The starting design was an antibody Fv, and its target was a D-isomer specific 2-hydroxyacid dehydrogenase catalytic domain-containing protein, possibly just one domain of it.

Target: MTVSTELKDYVLDLYHPDALDLIQNIPGIQAILPGDPRMGTWHSDADGLMVRSDSRLTERDFAKAQRLRVVVKQDVGVDNIDLNAAKKRSITVHNTPLSTGH

Starting design: VH: EVQLVESGGGLVQPGGSLRLSCAASGYTFTDYFMNWVRQAPGKGLEWVGWIYPGNGQTTYAADFKRRFTFSLDTSKSTAYLQMNSLRAEDTAVYYCAKDPSDDIPHGQFMDVWGQGTLVTVSS VL: DIQMTQSPSSLSASVGDRVTITCSASQDISNYLNWYQQKPGKAPKVLIYFADKLQSGVPSRFSGSGSGTDFTLTISSLQPEDFATYYCQQTSKGPYTFGQGTKVEIK

Co-folded model of the target and the binder:
Amino acid sequence: MTVSTELKDYVLDLYHPDALDLIQNIPGIQAILPGDPRMGTWHSDADGLMVRSDSRLTERDFAKAQRLRVVVKQDVGVDNIDLNAAKKRSITVHNTPLSTGH
Amino acid sequence: EVQLVESGGGLVQPGGSLRLSCAASGYTFTDYFMNWVRQAPGKGLEWVGWIYPGNGQTTYAADFKRRFTFSLDTSKSTAYLQMNSLRAEDTAVYYCAKDPSDDIPHGQFMDVWGQGTLVTVSS
Amino acid sequence: DIQMTQSPSSLSASVGDRVTITCSASQDISNYLNWYQQKPGKAPKVLIYFADKLQSGVPSRFSGSGSGTDFTLTISSLQPEDFATYYCQQTSKGPYTFGQGTKVEIK
């Protein structure tokens, strides 16, 4: 029997391999990467999301998310993310050019 | 067979209240967003809002937020629309409609609708 | 709120005609645009979602195109059962507003 204290971060878009290495080495974080069979369950147990411009995060996504607290977006702009819906639910959205942020 | 059946419409005086019901069957009620949409006679469709039965989250169009309230009875697979302080312009057919499952990519549309229930607000 | 404007408000067409209906959004909605068909006395029925995705069971004569602010519904060869009112709806940001509708009539 194991007790996990790690936060789950789902990486919804393809990142450069160097960025994935950085993400996977963040202490206290379990990174779930594209292609993982668990990817379809992120609404139920994701603590954080890492996205680029290909994924869209709508109000329906934020309304369904049970544990989500933070979204980190790499790339310029946040127009693929409903910022008002995130703010309404106390979900922080960080826009960073590096994929090492929270 | 997936079905949505609205009920509770009728004639009501201005300032009055009415509760509409939307009874759902043929699917897992808690897995799908439920929308309310209305249509005044001879007019177009107007989105009122939605409720997610899985956790009770709601969003209302601004014109309805103070006077209309969504609620649920998950044991009966039923959504409710409580309408208060009714006005003549609230006269419409009211529909409930559900979104499809998440496994449809970008599936933000209403795939099953009820038959509608008429609310008439008359002074 | 995002305003959705359909054009034309009504049109008359014959069986076999190619029909186009346009929908313009007051701001960028990406591809979050649906098309519904409604016949008198009936609830609406979805035809197209996400601008160009055909809903299951909808005939292939219906197609959608566009992105951003300008969208088109096309009926390639109008059939007798296609005489109805058509609505676009945006689902990019709440409230999820509809266009005013386009009535397609026989003639």

HC and LC mark the antibody's heavy and light chains, each numbered sequentially. All structures and binding changes here were predicted by computation, and none was confirmed by measurement.

The heavy chain made most of the contacts. HC Phe33, Trp50 and Tyr52 lay against a helical patch formed by target Glu59, Arg60, Ala63 and Lys64, while HC Asp99 and Asp102 made salt bridges to target Arg60 and Lys64, respectively. LC Ser30 and Tyr32 met the target's loop residue Arg56, and LC Tyr96 hydrogen-bonded to target Glu59.

## Variant 1: HC 55, 57 and 108

Consider HC Asn55 to Tyr, Gln57 to Leu and Gln108 to Asn, which together made predicted binding far worse. The original residues had hydrogen-bonded to the target's Ala63 backbone, Arg89 and Thr58, respectively. The variant could not be placed reliably, so lost hydrogen bonds were only a plausible explanation.

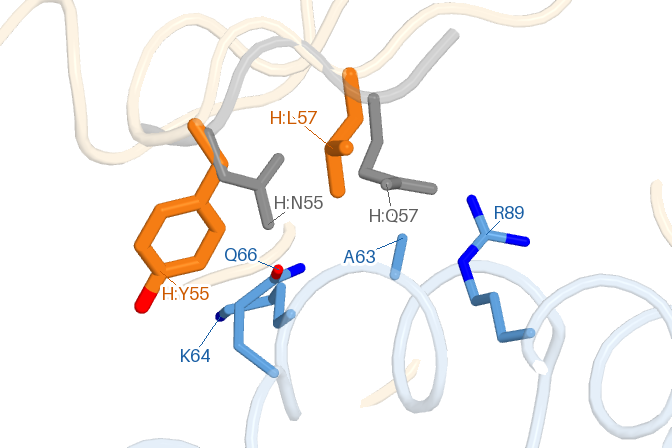
HC Asn55 to Tyr and Gln57 to Leu (old side chains gray, new orange), with target Ala63, Lys64, Gln66 and Arg89 in blue. The close-ups each come from a single predicted structure, whose polar contacts are dashed; the text goes by what most predictions agree on, which may be fewer bonds.

## Variant 2: HC 108 and LC 94

Here's the takeaway for HC Gln108 to Glu with LC Gly94 to Ser: predicted binding improved. HC Glu108 gave up a hydrogen bond to target Thr58 but added a salt bridge to target Arg60, a natural partner for a carboxylate. LC Ser94 only grazed target Glu59, and HC His106 gained a hydrogen bond to target Asp61. Both substitutions were carried forward.

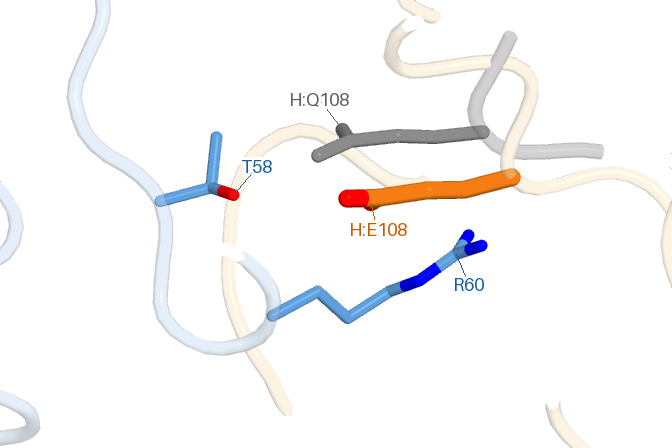
HC Gln108 to Glu, with target Thr58 and Arg60.

## Variant 3: HC 55 and LC 94

In the variant with HC Asn55 to Met and LC Ser94 to Thr, modelled recognition of the target was poorer. No dependable pose emerged. In CDR-H2, HC Asn55 had touched target Gln66 and hydrogen-bonded to the target's Ala63 backbone, a bond methionine's side chain is ill-equipped to replace.

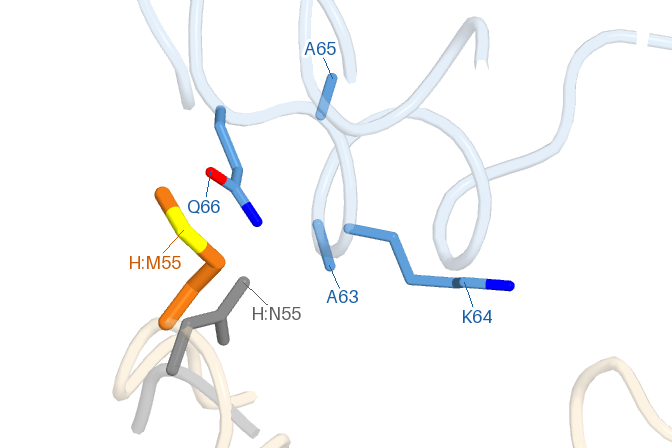
HC Asn55 to Met, with target Ala63, Lys64, Ala65 and Gln66.

## Variant 4: HC 33 and LC 32

Status of HC Phe33 to Trp with LC Tyr32 to Gln: predicted affinity fell below the best design so far. The larger HC ring reached the same target residues, Arg60 and Lys64, and LC Gln32 added a hydrogen bond to target Arg56. However, backbone hydrogen bonds from HC Thr58 to target Arg89 and LC Thr91 to target Arg56 disappeared, perhaps outweighing the local gains.

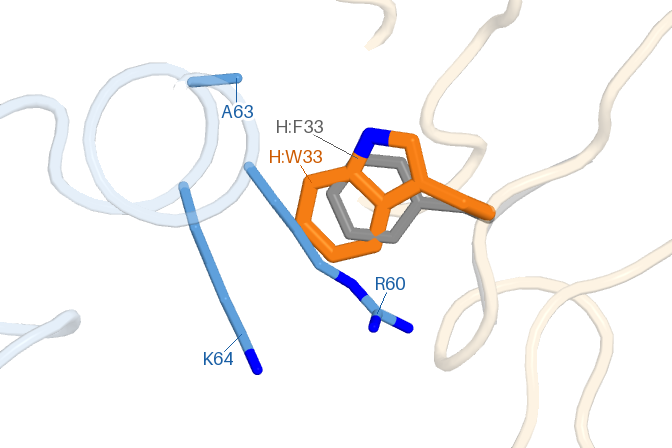
HC Phe33 to Trp, with target Arg60, Ala63 and Lys64.

## Variant 5: HC 55 and LC 94 again

Here's my read on HC Asn55 to Ile with LC Ser94 to Thr: a predicted loss in affinity. The pose was again uncertain. Isoleucine's side chain cannot hydrogen-bond to the target's Ala63 backbone, but LC Thr94 was also in variant 3 and could have contributed both times.

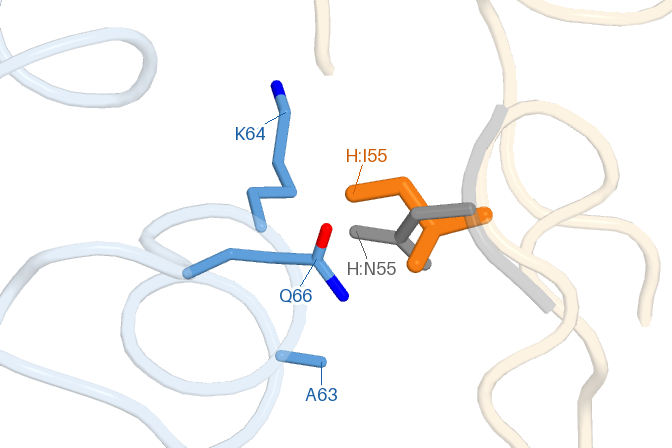
HC Asn55 to Ile, with target Ala63, Lys64 and Gln66.

## Variant 6: LC 32 and 92

The variant with LC Tyr32 to Arg and Ser92 to Asn was predicted to bind more strongly. LC Asn92 hydrogen-bonded to target Arg56, as the serine's backbone had, and HC His106 came to rest against that arginine. LC Arg32 kept the tyrosine's contact with it but brought two positive charges together, so the contacts did not readily explain the gain. Both substitutions were kept.

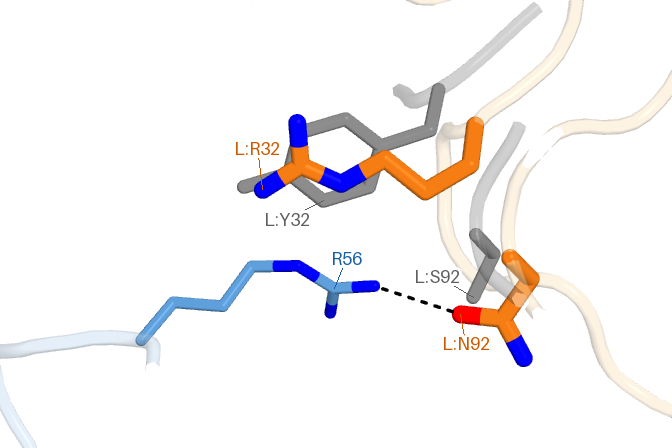
LC Tyr32 to Arg and Ser92 to Asn, with target Arg56.

## Variant 7: HC 55 and 107

Consider HC Asn55 to His with Gly107 to Asn, which sharply worsened predicted binding. The histidine hydrogen-bonded to the target's Lys64 backbone and Gln66 instead of Ala63. In CDR-H3, HC Gly107's backbone bond to target Arg60 dwindled to a glancing contact, and HC His106 left target Arg56 and Thr58. The loop may have needed glycine's flexibility.

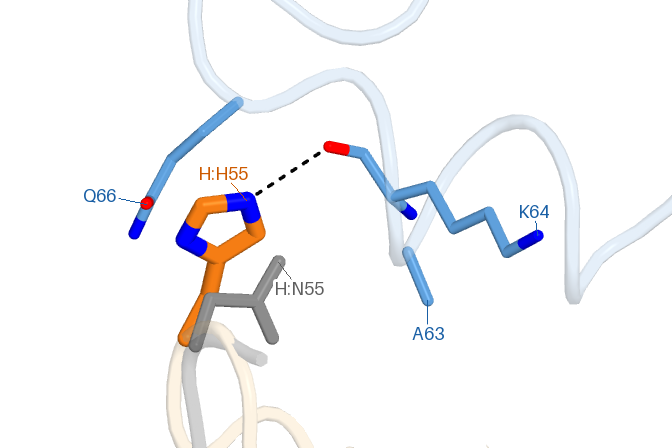
HC Asn55 to His, with target Ala63, Lys64 and Gln66.

## Variant 8: HC 57, 104 and 108

The takeaway for HC Gln57 to Asp, Ile104 to Asp and Glu108 back to Gln was that computed binding improved. HC Asp57 stayed against target Ala63 and turned a hydrogen bond with target Arg89 into a salt bridge, a plausible source of the gain. HC 104 had no lasting contact either way. HC Gln108 still leaned on target Arg60, although HC Asp99 lost its salt bridge there. All three were carried forward.

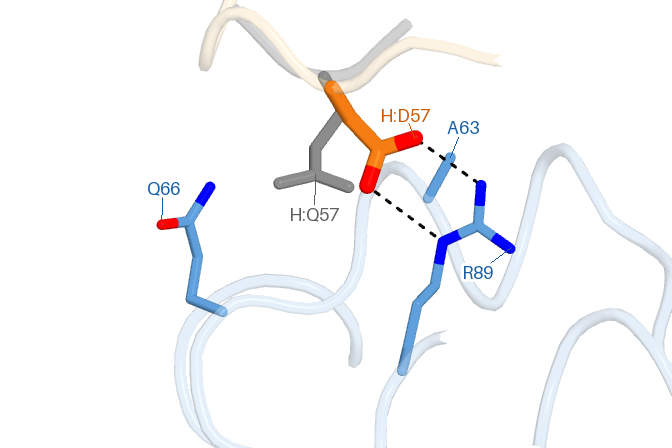
HC Gln57 to Asp, with target Ala63, Gln66 and Arg89.

## Variant 9: HC 52 and 59

With HC Tyr52 to Gln and Thr59 to Glu, predicted recognition was far poorer. The glutamine only brushed target Lys64, where the ring had packed. HC Thr59 had hydrogen-bonded to target Glu59, Lys88 and Arg89; its replacement made a salt bridge to target Lys88 but sat beside the like-charged target Glu59. The pose shifted, possibly through both repulsion and lost packing.

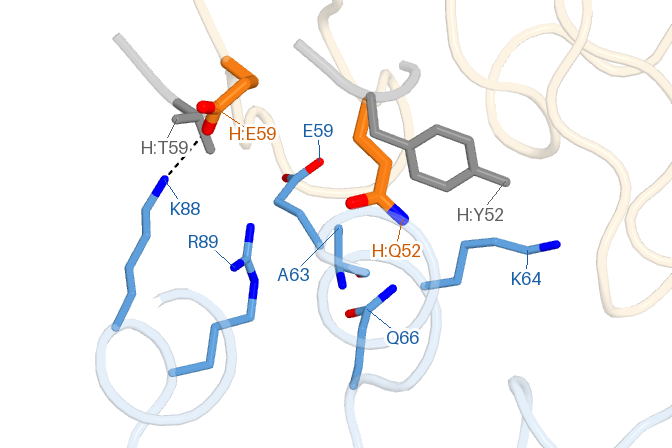
HC Thr59 to Glu and Tyr52 to Gln, with target Glu59, Ala63, Lys64, Gln66, Lys88 and Arg89.

## Variant 10: HC 102 and LC 32

Status of HC Asp102 to Pro with LC Arg32 back to Tyr: predicted affinity was about level with the best design so far. The proline nestled against target Lys64 while HC Asp103 took over the salt bridge, apparently compensating. LC Tyr32 replaced the like-charge pairing at target Arg56 with a hydrogen bond. Neither substitution was adopted here.

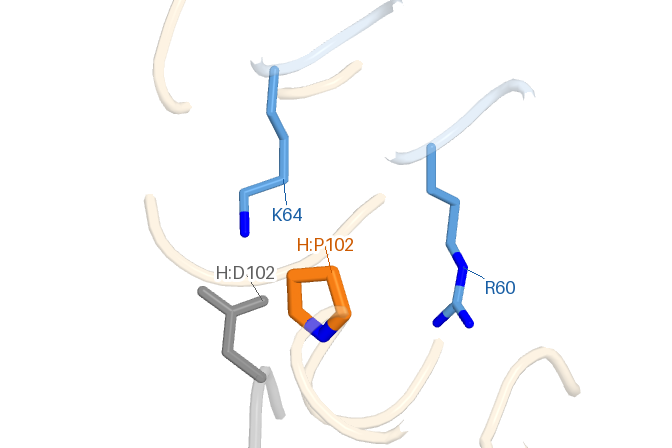
HC Asp102 to Pro, with target Arg60 and Lys64.

## Variant 11: HC 57 and 104, LC 96

My read on HC Asp57 to Gln, HC Asp104 to Ile and LC Tyr96 to Trp was a large predicted loss in affinity. No trustworthy pose was found. The variant removed both the charge that paired with target Arg89 and the tyrosine hydroxyl suited to target Glu59, and either could have mattered.

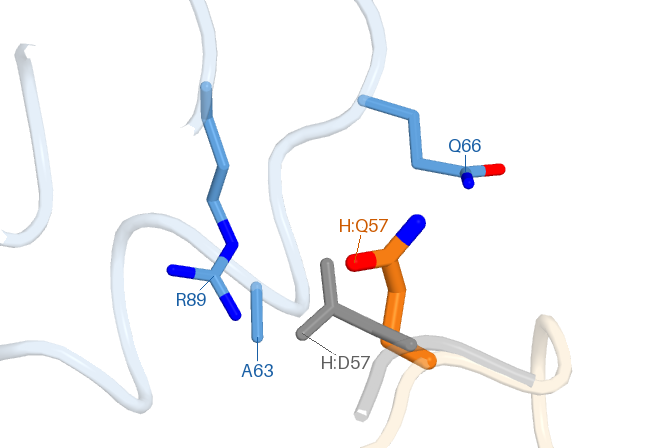
HC Asp57 to Gln, with target Ala63, Gln66 and Arg89.

## Variant 12: HC 53 and 102, LC 93

The variant with HC Pro53 to Thr, HC Asp102 to Pro and LC Lys93 to Tyr was expected to bind more strongly. HC Pro102 and Asp103 again shared target Lys64. LC Tyr93 lay against target Asp82, as the lysine had, and HC 53 stayed out of steady contact. Since HC Pro102 also appeared in the neutral variant 10, the other two may have helped, though the contacts did not show how. All three were kept.

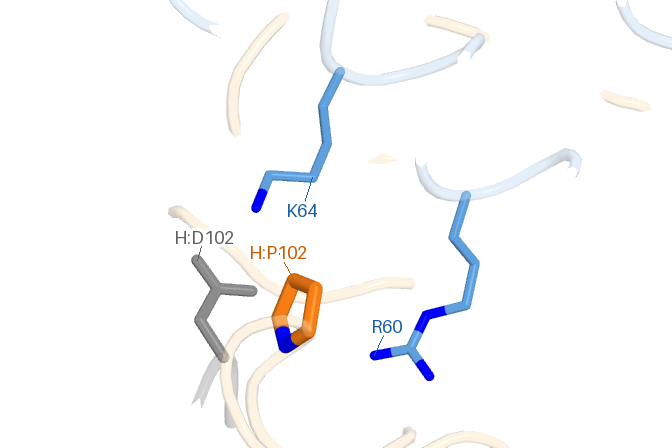
HC Asp102 to Pro, with target Arg60 and Lys64.

## Variant 13: HC 33 and 55, LC 93

Consider HC Phe33 to Leu, HC Asn55 to Arg and LC Tyr93 to Pro, which greatly weakened predicted binding. The pose was unresolved. Possible costs included losing the rings against target Arg60, Ala63, Lys64 and Asp82, and adding positive charge near target Lys64.

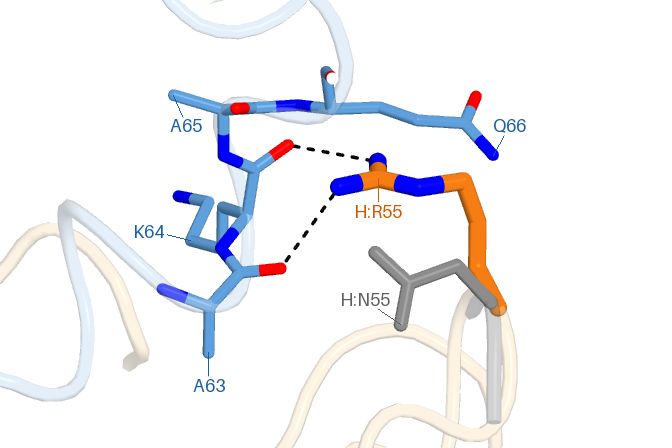
HC Asn55 to Arg, with target Ala63, Lys64, Ala65 and Gln66.

## Variant 14: HC 50, 55 and 57

Here's the takeaway for HC Trp50 to Glu, Asn55 to Thr and Asp57 to Phe: modelled binding deteriorated badly. There was no convincing placement. An acid replaced the ring beside target Glu59 and Arg60, and the partners of target Ala63 and Arg89 changed too, so several contacts probably failed together.

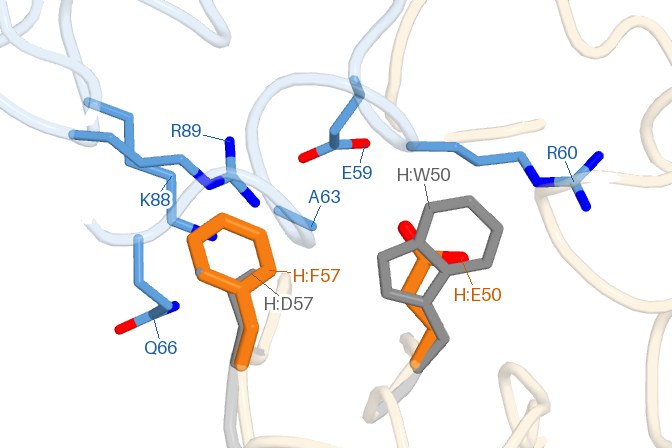
HC Asp57 to Phe and Trp50 to Glu, laid onto the earlier design's pose, with target Glu59, Arg60, Ala63, Gln66, Lys88 and Arg89.

## Variant 15: HC 52 and 107, LC 94

In the variant with HC Tyr52 to Leu, HC Gly107 to Ser and LC Ser94 to Phe, predicted recognition was much poorer. With no reliable pose, the cause stayed open: the ring against target Lys64 was gone, the glycine bonded to target Arg60 was replaced, and a bulky hydrophobe was introduced near target Glu59.

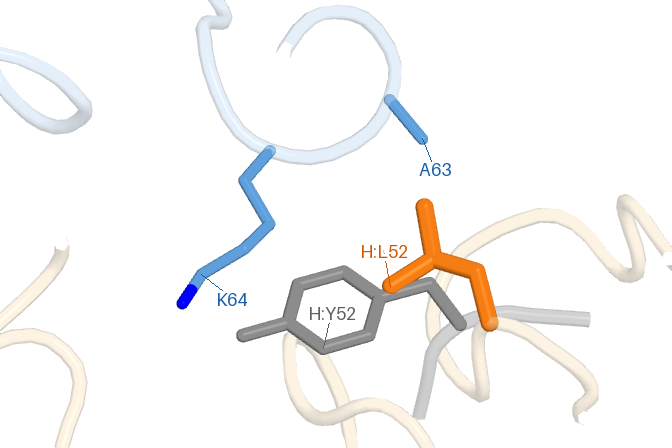
HC Tyr52 to Leu, with target Ala63 and Lys64.

## Variant 16: HC 31 and 101

Status of HC Asp31 to Asn with Ser101 to Pro: predicted affinity was essentially retained. HC Ser101 had only skimmed target Arg60, and neither new residue held a contact, so there was probably little to gain or lose. Neither was kept.

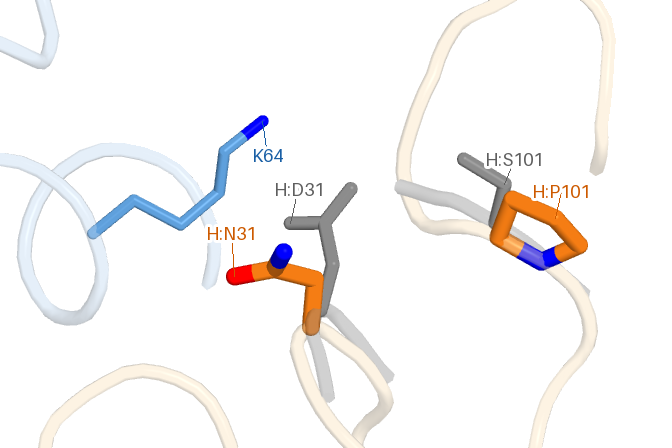
HC Ser101 to Pro and Asp31 to Asn, with target Lys64.

## The overall best design

Variant 12 was the overall best, with a confidently modelled interface and predicted binding far better than the start. It carried HC Thr53, Asp57, Pro102 and Asp104, plus LC Arg32, Asn92, Tyr93 and Ser94.

Final design: VH: EVQLVESGGGLVQPGGSLRLSCAASGYTFTDYFMNWVRQAPGKGLEWVGWIYTGNGDTTYAADFKRRFTFSLDTSKSTAYLQMNSLRAEDTAVYYCAKDPSPDDPHGQFMDVWGQGTLVTVSS VL: DIQMTQSPSSLSASVGDRVTITCSASQDISNRLNWYQQKPGKAPKVLIYFADKLQSGVPSRFSGSGSGTDFTLTISSLQPEDFATYYCQQTNYSPYTFGQGTKVEIK

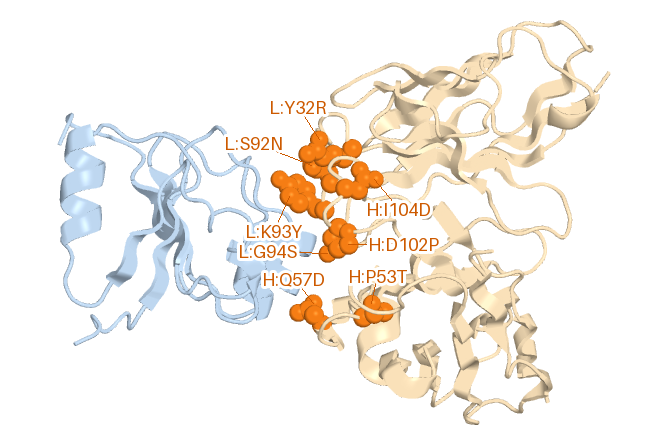
The final complex, with the target pale blue, the binder pale orange and side chains that differ from the start as orange spheres.

## What this target wants

Substitutions always came in groups, so single-position preferences are inferences. The predictions favored aromatic rings at HC 33, 50 and 52 against the target's Glu59 to Lys64 patch, with acids facing its basic residues: HC Asp57 for target Arg89, and HC Asp102 or Asp103 for target Lys64. Around target Glu59 they favored neutral hydroxyls, from HC Thr59 and LC Tyr96.

They also favored keeping HC Asn55 for the target's Ala63 backbone and HC Gly107 for target Arg60, since every variant replacing either fared worse. HC 108 accommodated Gln or Glu. At target Arg56, the favored designs offered a hydrogen bond from LC 92 and either Tyr or Arg at LC 32.

The predictions argued against acids beside target Glu59, trading the central rings for smaller side chains, and enlarging LC Ser94.